# Designing a minibinder against a Hyphomicrobiaceae protein-tyrosine-phosphatase

The target was a protein-tyrosine-phosphatase from Hyphomicrobiaceae.

Target sequence: MTARLKTVLVLCTGNSARSIMAEALINSLGAGQWRAVSAGSKPTGRVNPFALAALKAAGIPPPEMPRSKSWNEFATTGAPPIDLVLTVCDSAANETCPRFHGPARVVHLPFPDPAAVEGSDTIILDAFQTVLADMQRMLPSLLMRQADCPTPR

Starting binder: SEVERRFRRIFRRYDRAELLIFVRILRENDAEARRLFLRIFRRRGFSDAEAEEAYRLLRRALREIFGEDFQ

Predicted structure:
């Protein structure tokens, strides 16, 4: 029997920037216990090219088919079970999400919105890189703790 | 060279939309753009001297692709 990876669903409102970068980062962590997918409550329909550029600049592969998608796709009959829901923006944490399959335990770890940064493309790309660097520092230990959370007797 | 081989491996991963972002960045403020790209190359494991060469290769490659639109 093949060991099953736990699935983390990364949520942000638009599913175009922060949740895309976090999805790619988590999947890049190698032999961890987590597989990441992402979605949004109000998907923009387009993945932000600065998110893809920042991932590639950091040497992190983007998702194979990057897509901005509704969280309702993960609540449909037959959708895969979700072990952890990770909200990465404050607006997503405050929204009522659909009932997902599986344990779907909710954890919130917000990051600033790099897509809201105004200025030149230099300033915007630097903002995306800064948020990605923050994710690289914080997400591995959070996911390790969630995988190692003891089960009560 | 070894720097050029490493640069080409990194560079080919960017699609046209991302390269256009880089062109706009270089047009906005040359000194700030240079600092940004040197930081990118150093994060990818280039030494300071290697990052300077990779930056020159980046500018050359973008000029070859975008020609008239690249100042």
């Amino acid at each position: 029997m093949t060991a099953r990876l736990k699935t983390v669903l990364v949520l942000c409102t638009g599913n175009s920037a922060r949740s895309i970068m976090a999805e790619a980062l988590i999947n890049s962590l190698g032999a961890g216990q987590w597989r990441a997918v992402s979605a949004g409550s109000k998907p923009t329909g387009r993945v932000n090219p600065f998110a893809l550029a920042a991932l590639k600049a950091a040497g992190i592969p983007p998702p194979e088919m990057p897509r901005s998608k509704s969280w309702n796709e993960f609540a449909t009959t037959g959708a895969p079970p979700i072990d952890l829901v990770l909200t990465v923006c404050d607006s997503a944490a405050n929204e009522t999400c659909p009932r997902f399959h599986g344990p779907a335990r909710v954890v919130h770890l917000p990051f600033p919105d790099p897509a809201a940064v105004e200025g030149s493309d230099t300033i915007i790309l630097d903002a995306f890189q800064t948020v990605l660097a923050d994710m690289q520092r914080m997400l591995p230990s959070l996911l390790m703790r969630q995988a190692d959370c003891p089960t009560p007797r | 060279s070894e720097v050029e081989r490493r640069f080409r491996r990194i560079f080919r991963r960017y699609d046209r939309a991302e390269l256009l972002i880089f062109v706009r960045i270089l047009r906005e403020n040359d000194a700030e753009a240079r600092r940004l790209f040197l930081r990118i190359f150093r994060r990818r494991g280039f030494s300071d001297a290697e990052a300077e060469e990779a930056y020159r290769l980046l500018r050359r490659a973008l000029r070859e692709i975008f020609g008239e639109d690249f100042q």

All structures and effects described here come from a prediction model rather than measurement, and real binding may differ.

## Helix 2 and its surroundings

The first candidate made the change A17E in binder helix 2, where the alanine had no steady contact with the target. It was expected to enhance affinity greatly and became the current lead. The glutamate formed a salt bridge with the target's R46 and packed against P49, probably because it had both the reach and the negative charge that alanine lacked.

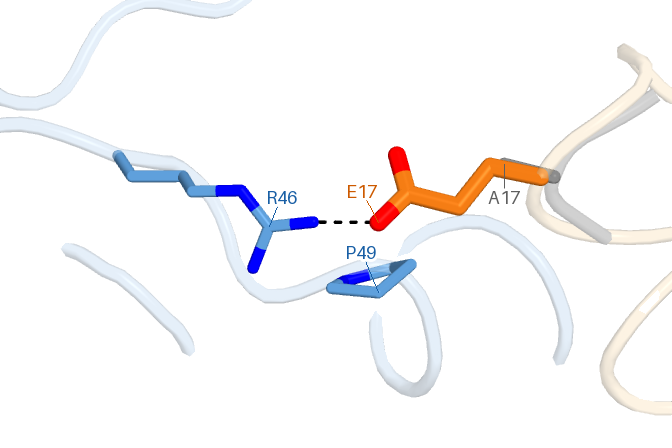
A17E beside target R46 and P49, with the old side chain gray, the new one orange and target residues blue. The close-ups each come from a single predicted structure, whose polar contacts are dashed; the description keeps to bonds found in a majority of the models.

Next came R13S/I25L/E28R/R44Q. Binder R13 and R44 had hydrogen-bonded to the target's K56, I25 had packed on D121, T122 and L125, and E28 had touched S120 and hydrogen-bonded to D121 and T122. A large drop in affinity was predicted. No reliable binding pose emerged, and no single change could be blamed.

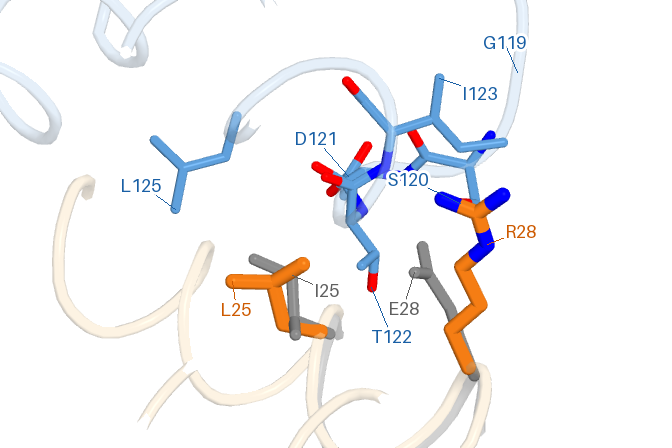
Overlay of E28R and I25L near target S120, D121, T122 and L125.

I21Y replaced a helix 2 isoleucine that rested on the target's P49 and F50. This was expected to reduce affinity sharply. The model could not place the binder confidently, perhaps because a larger ring with a polar hydroxyl fitted this nonpolar patch poorly.

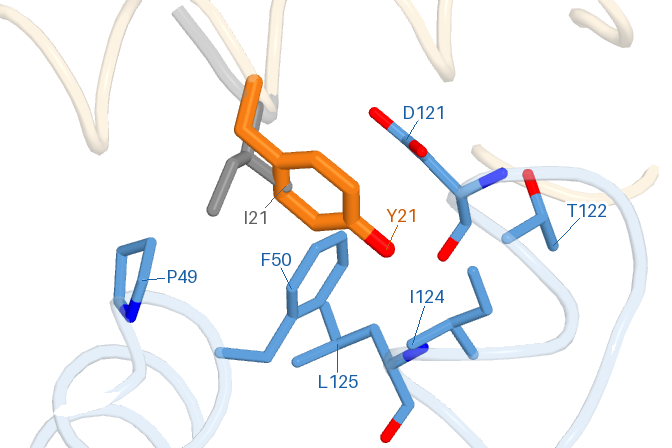
Overlay of I21Y near target P49, F50 and L125.

In E17R/E28R/I40F/R63V, the replaced residues were E17, paired with target R46; E28, against target S120 to T122; I40, on target A57 and Q129; and R63, which had no steady contact. Predicted affinity fell steeply, and the pose was uncertain. An arginine facing R46 would be repelled, although the other changes may also have mattered.

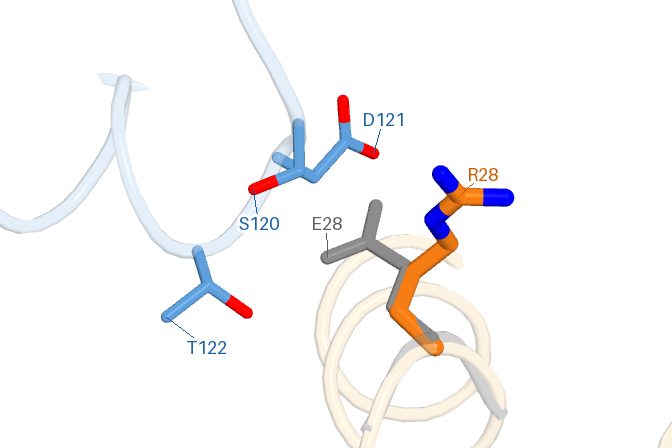
Overlay of E28R near target S120, D121 and T122.

## Around the target's K56 and D121

R44W changed a helix 3 arginine that hydrogen-bonded to the backbone of target K56 and packed on G59. The model pointed to much weaker affinity. Tryptophan only grazed the target's K56 and A57, suggesting that a rigid ring could not substitute for a long, flexible hydrogen-bond donor.

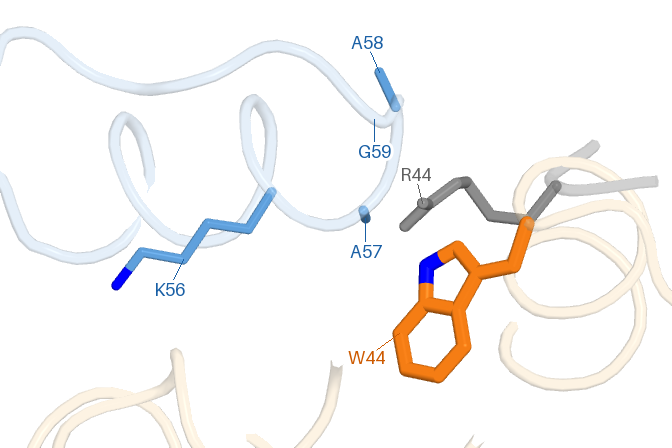
R44W beside target K56, A57, A58 and G59.

R13E reversed a charge in helix 1, at a residue with a backbone hydrogen bond to target K56. It was expected to enhance affinity, and it joined A17E in the current lead. The hydrogen bond stayed the same, so the contacts did not explain the gain. Plausibly, a negative charge was more comfortable beside the lysine than a positive one.

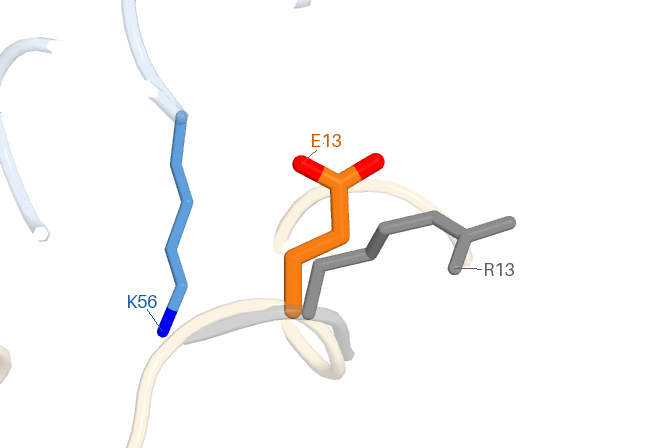
R13E beside target K56.

R24K altered the helix 2 residue that formed a salt bridge with target D121. Affinity was expected to stay about the same, and the lead kept R24. Lysine packed against D121 without the bridge, so that particular bond appeared dispensable, at least while a positive charge remained nearby.

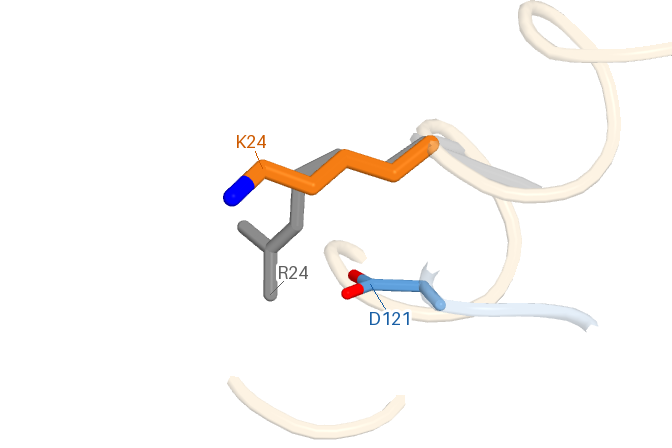
R24K beside target D121.

The next candidate was E13S/Y14F/I25L/L36I. Besides E13's bond to target K56, it involved loop residue Y14, which packed on target A53 and K56 and hydrogen-bonded to A57's backbone. I25 lay on the target's D121, T122 and L125, and L36 also touched L125.

Together these changes were expected to reduce affinity greatly. S13 kept the backbone bond, but F14, lacking a hydroxyl, only packed. Neither L25 nor I36 reached target L125, and binder R43 lost its contacts with target A58 and Q136. Several small losses may have added up.

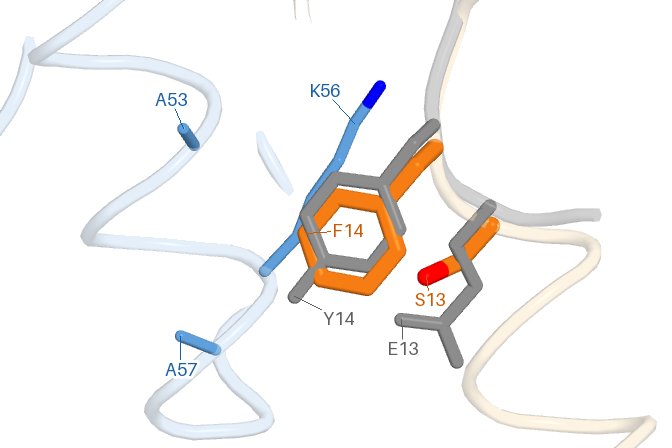
Y14F and E13S near target A53, K56 and A57.

E18W replaced a helix 2 glutamate that packed on target L52, A53 and K56 and formed a salt bridge with K56. Far lower affinity was predicted. The binder took a different pose, with the tryptophan against the target's P112, V117, A127, T130 and V131. Losing the charge pair while adding bulk probably made the original arrangement unfavorable.

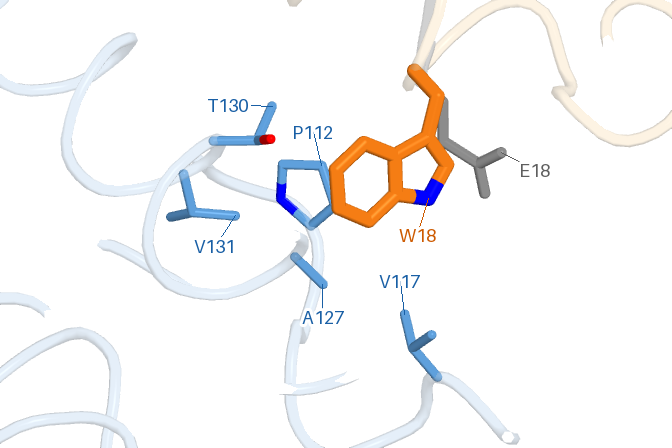
Overlay of E18W near target P112, V117, A127, T130 and V131.

## Helix 3 and the packing around helix 2

R39Y exchanged the helix 3 arginine paired with target D126. This was expected to reduce affinity heavily. The pose shifted here too, putting the tyrosine on the target's P49 and F50. A neutral ring could not replace the salt bridge, which may have helped orient the helix.

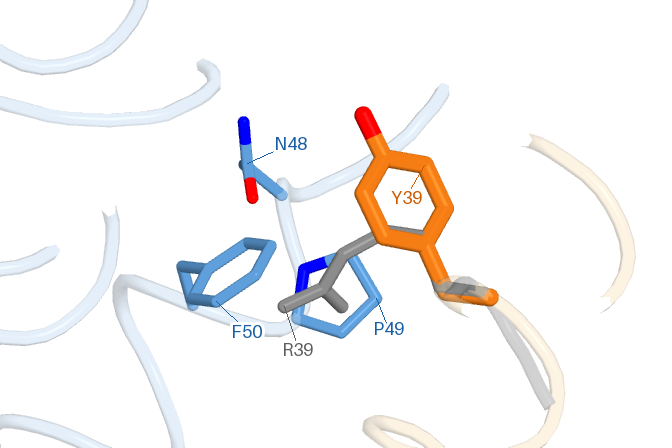
Overlay of R39Y near target N48, P49 and F50.

I21A shortened the side chain resting on target P49 and F50. The prediction was a large loss of affinity, with no dependable pose. Alanine likely left the patch uncovered. Taken with I21Y, this suggested a need for a medium-sized nonpolar residue.

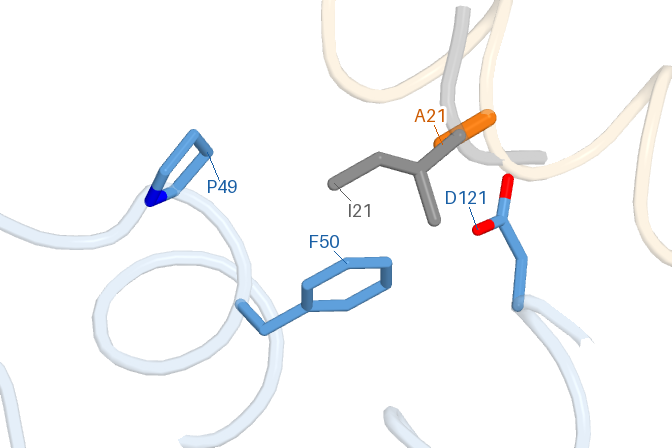
I21A near target P49, F50 and D121.

E13S/D15S/E17A/I25L combined changes at E13, bonded to target K56; D15, which only brushed K56; E17, on target R46 and P49; and I25, on target D121, T122 and L125. Affinity was expected to fall markedly.

S13 and L25 kept their predecessors' contacts, while S15 made no steady one. A17 still touched target P49 but lost the R46 bridge. Binder Y14 and E18 slipped off target A53, and the hydrogen bond to A57's backbone came from R43 instead of Y14. Undoing the two earlier gains was a likely contributor.

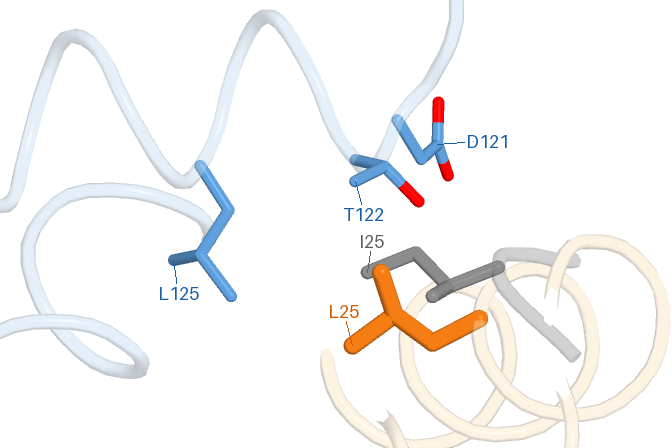
I25L near target D121, T122 and L125.

Y14F/F22P/L36F/I65Q involved Y14, on target A53, K56 and A57; F22 and L36, touching target L125 lightly and more fully, respectively; and I65, without steady contact. The set was expected to reduce affinity severely, and the binder could not be placed with confidence. Proline may have disrupted helix 2, though it was not tested alone.

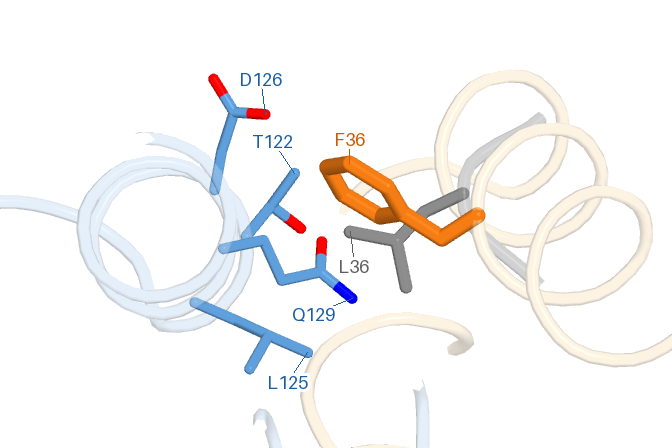
L36F near target T122, L125, D126 and Q129.

## The target's S120 to D126 stretch

E28R was then tried by itself. The glutamate had packed on target S120 and D121 and hydrogen-bonded to the D121 and T122 backbone and the T122 side chain, despite sharing D121's charge. The change was expected to reduce affinity. Arginine kept only the S120 packing. Accepting hydrogen bonds, which its side chain cannot do, apparently mattered more than relieving the repulsion.

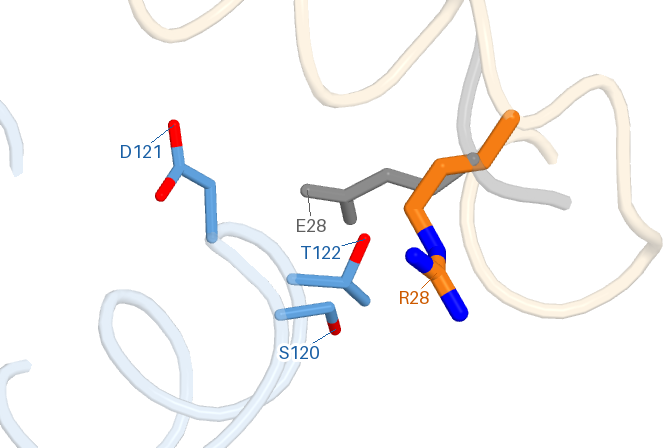
E28R beside target S120, D121 and T122.

Y14H/E17R/I25M/R44H changed Y14 and R44, both hydrogen-bonded to the target backbone around K56 and A57, along with E17, paired with target R46, and I25, on target D121, T122 and L125. Much weaker affinity was predicted, and no trustworthy pose was found. Repulsion between binder R17 and target R46 was again a suspect, but an unproven one.

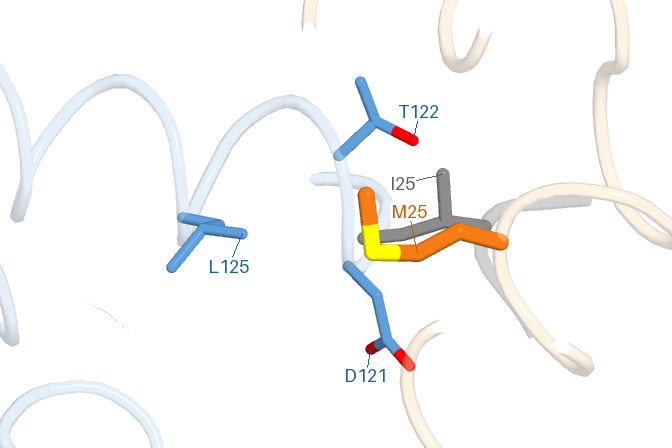
I25M near target D121, T122 and L125.

Another candidate, I25M/R39K/E52R/G67P, changed that same isoleucine, the arginine paired with target D126, and two binder residues without steady contacts, E52 in helix 4 and G67 in a loop. It was expected to enhance affinity and became the current lead.

M25 kept the isoleucine's packing partners, K39 kept the salt bridge, and R52 and P67 stayed off the target. Binder E32 gained a hydrogen bond to target S120, and both E32 and L36 now packed on T122, while E28 lost its bonds to T122. This rearrangement may have helped, but no one change could be credited.

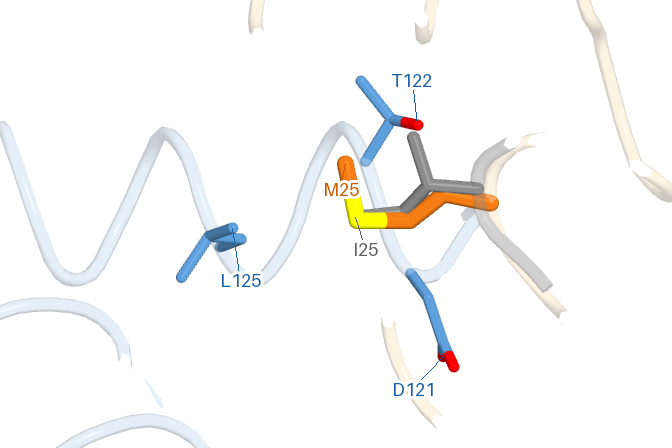
I25M against target D121, T122 and L125.

## What the predictions favor

The best design overall carried R13E/A17E/I25M/R39K/E52R/G67P. Its interface was modelled confidently, with much higher predicted affinity than the starting binder.

Final sequence: SEVERRFRRIFREYDREELLIFVRMLRENDAEARRLFLKIFRRRGFSDAEAREAYRLLRRALREIFPEDFQ

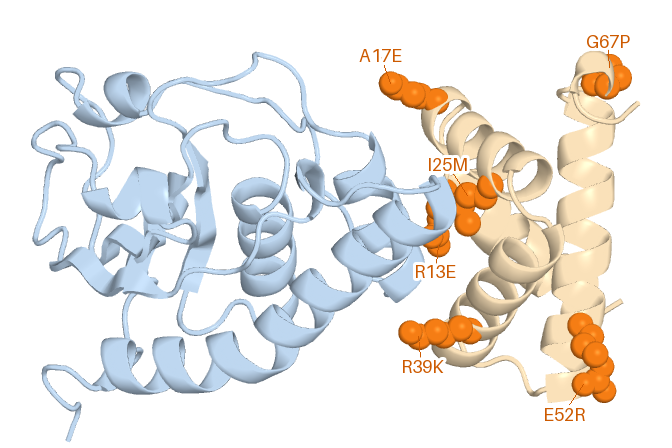
The final complex, with the target pale blue, the binder pale orange and side chains that differ from the start as orange spheres.

The predictions favored matching the target's charges: glutamate at binder position 17 for R46, glutamates at 13 and 18 near K56, and a positive residue at 39 for D126. Either arginine or lysine suited position 24, beside target D121.

They also favored well-fitted nonpolar packing, with binder I21 on target P49 and F50, and methionine or isoleucine at 25 against T122 and L125. Binder E28 and R44 were worth keeping for their hydrogen bonds to the target backbone. Y14, L36 and I40 also stayed in the interface, though they were never changed alone.

The changes to avoid, by these predictions, were aromatic replacements at binder positions 18, 21, 39 and 44, shrinking I21 to alanine, and arginine at 28.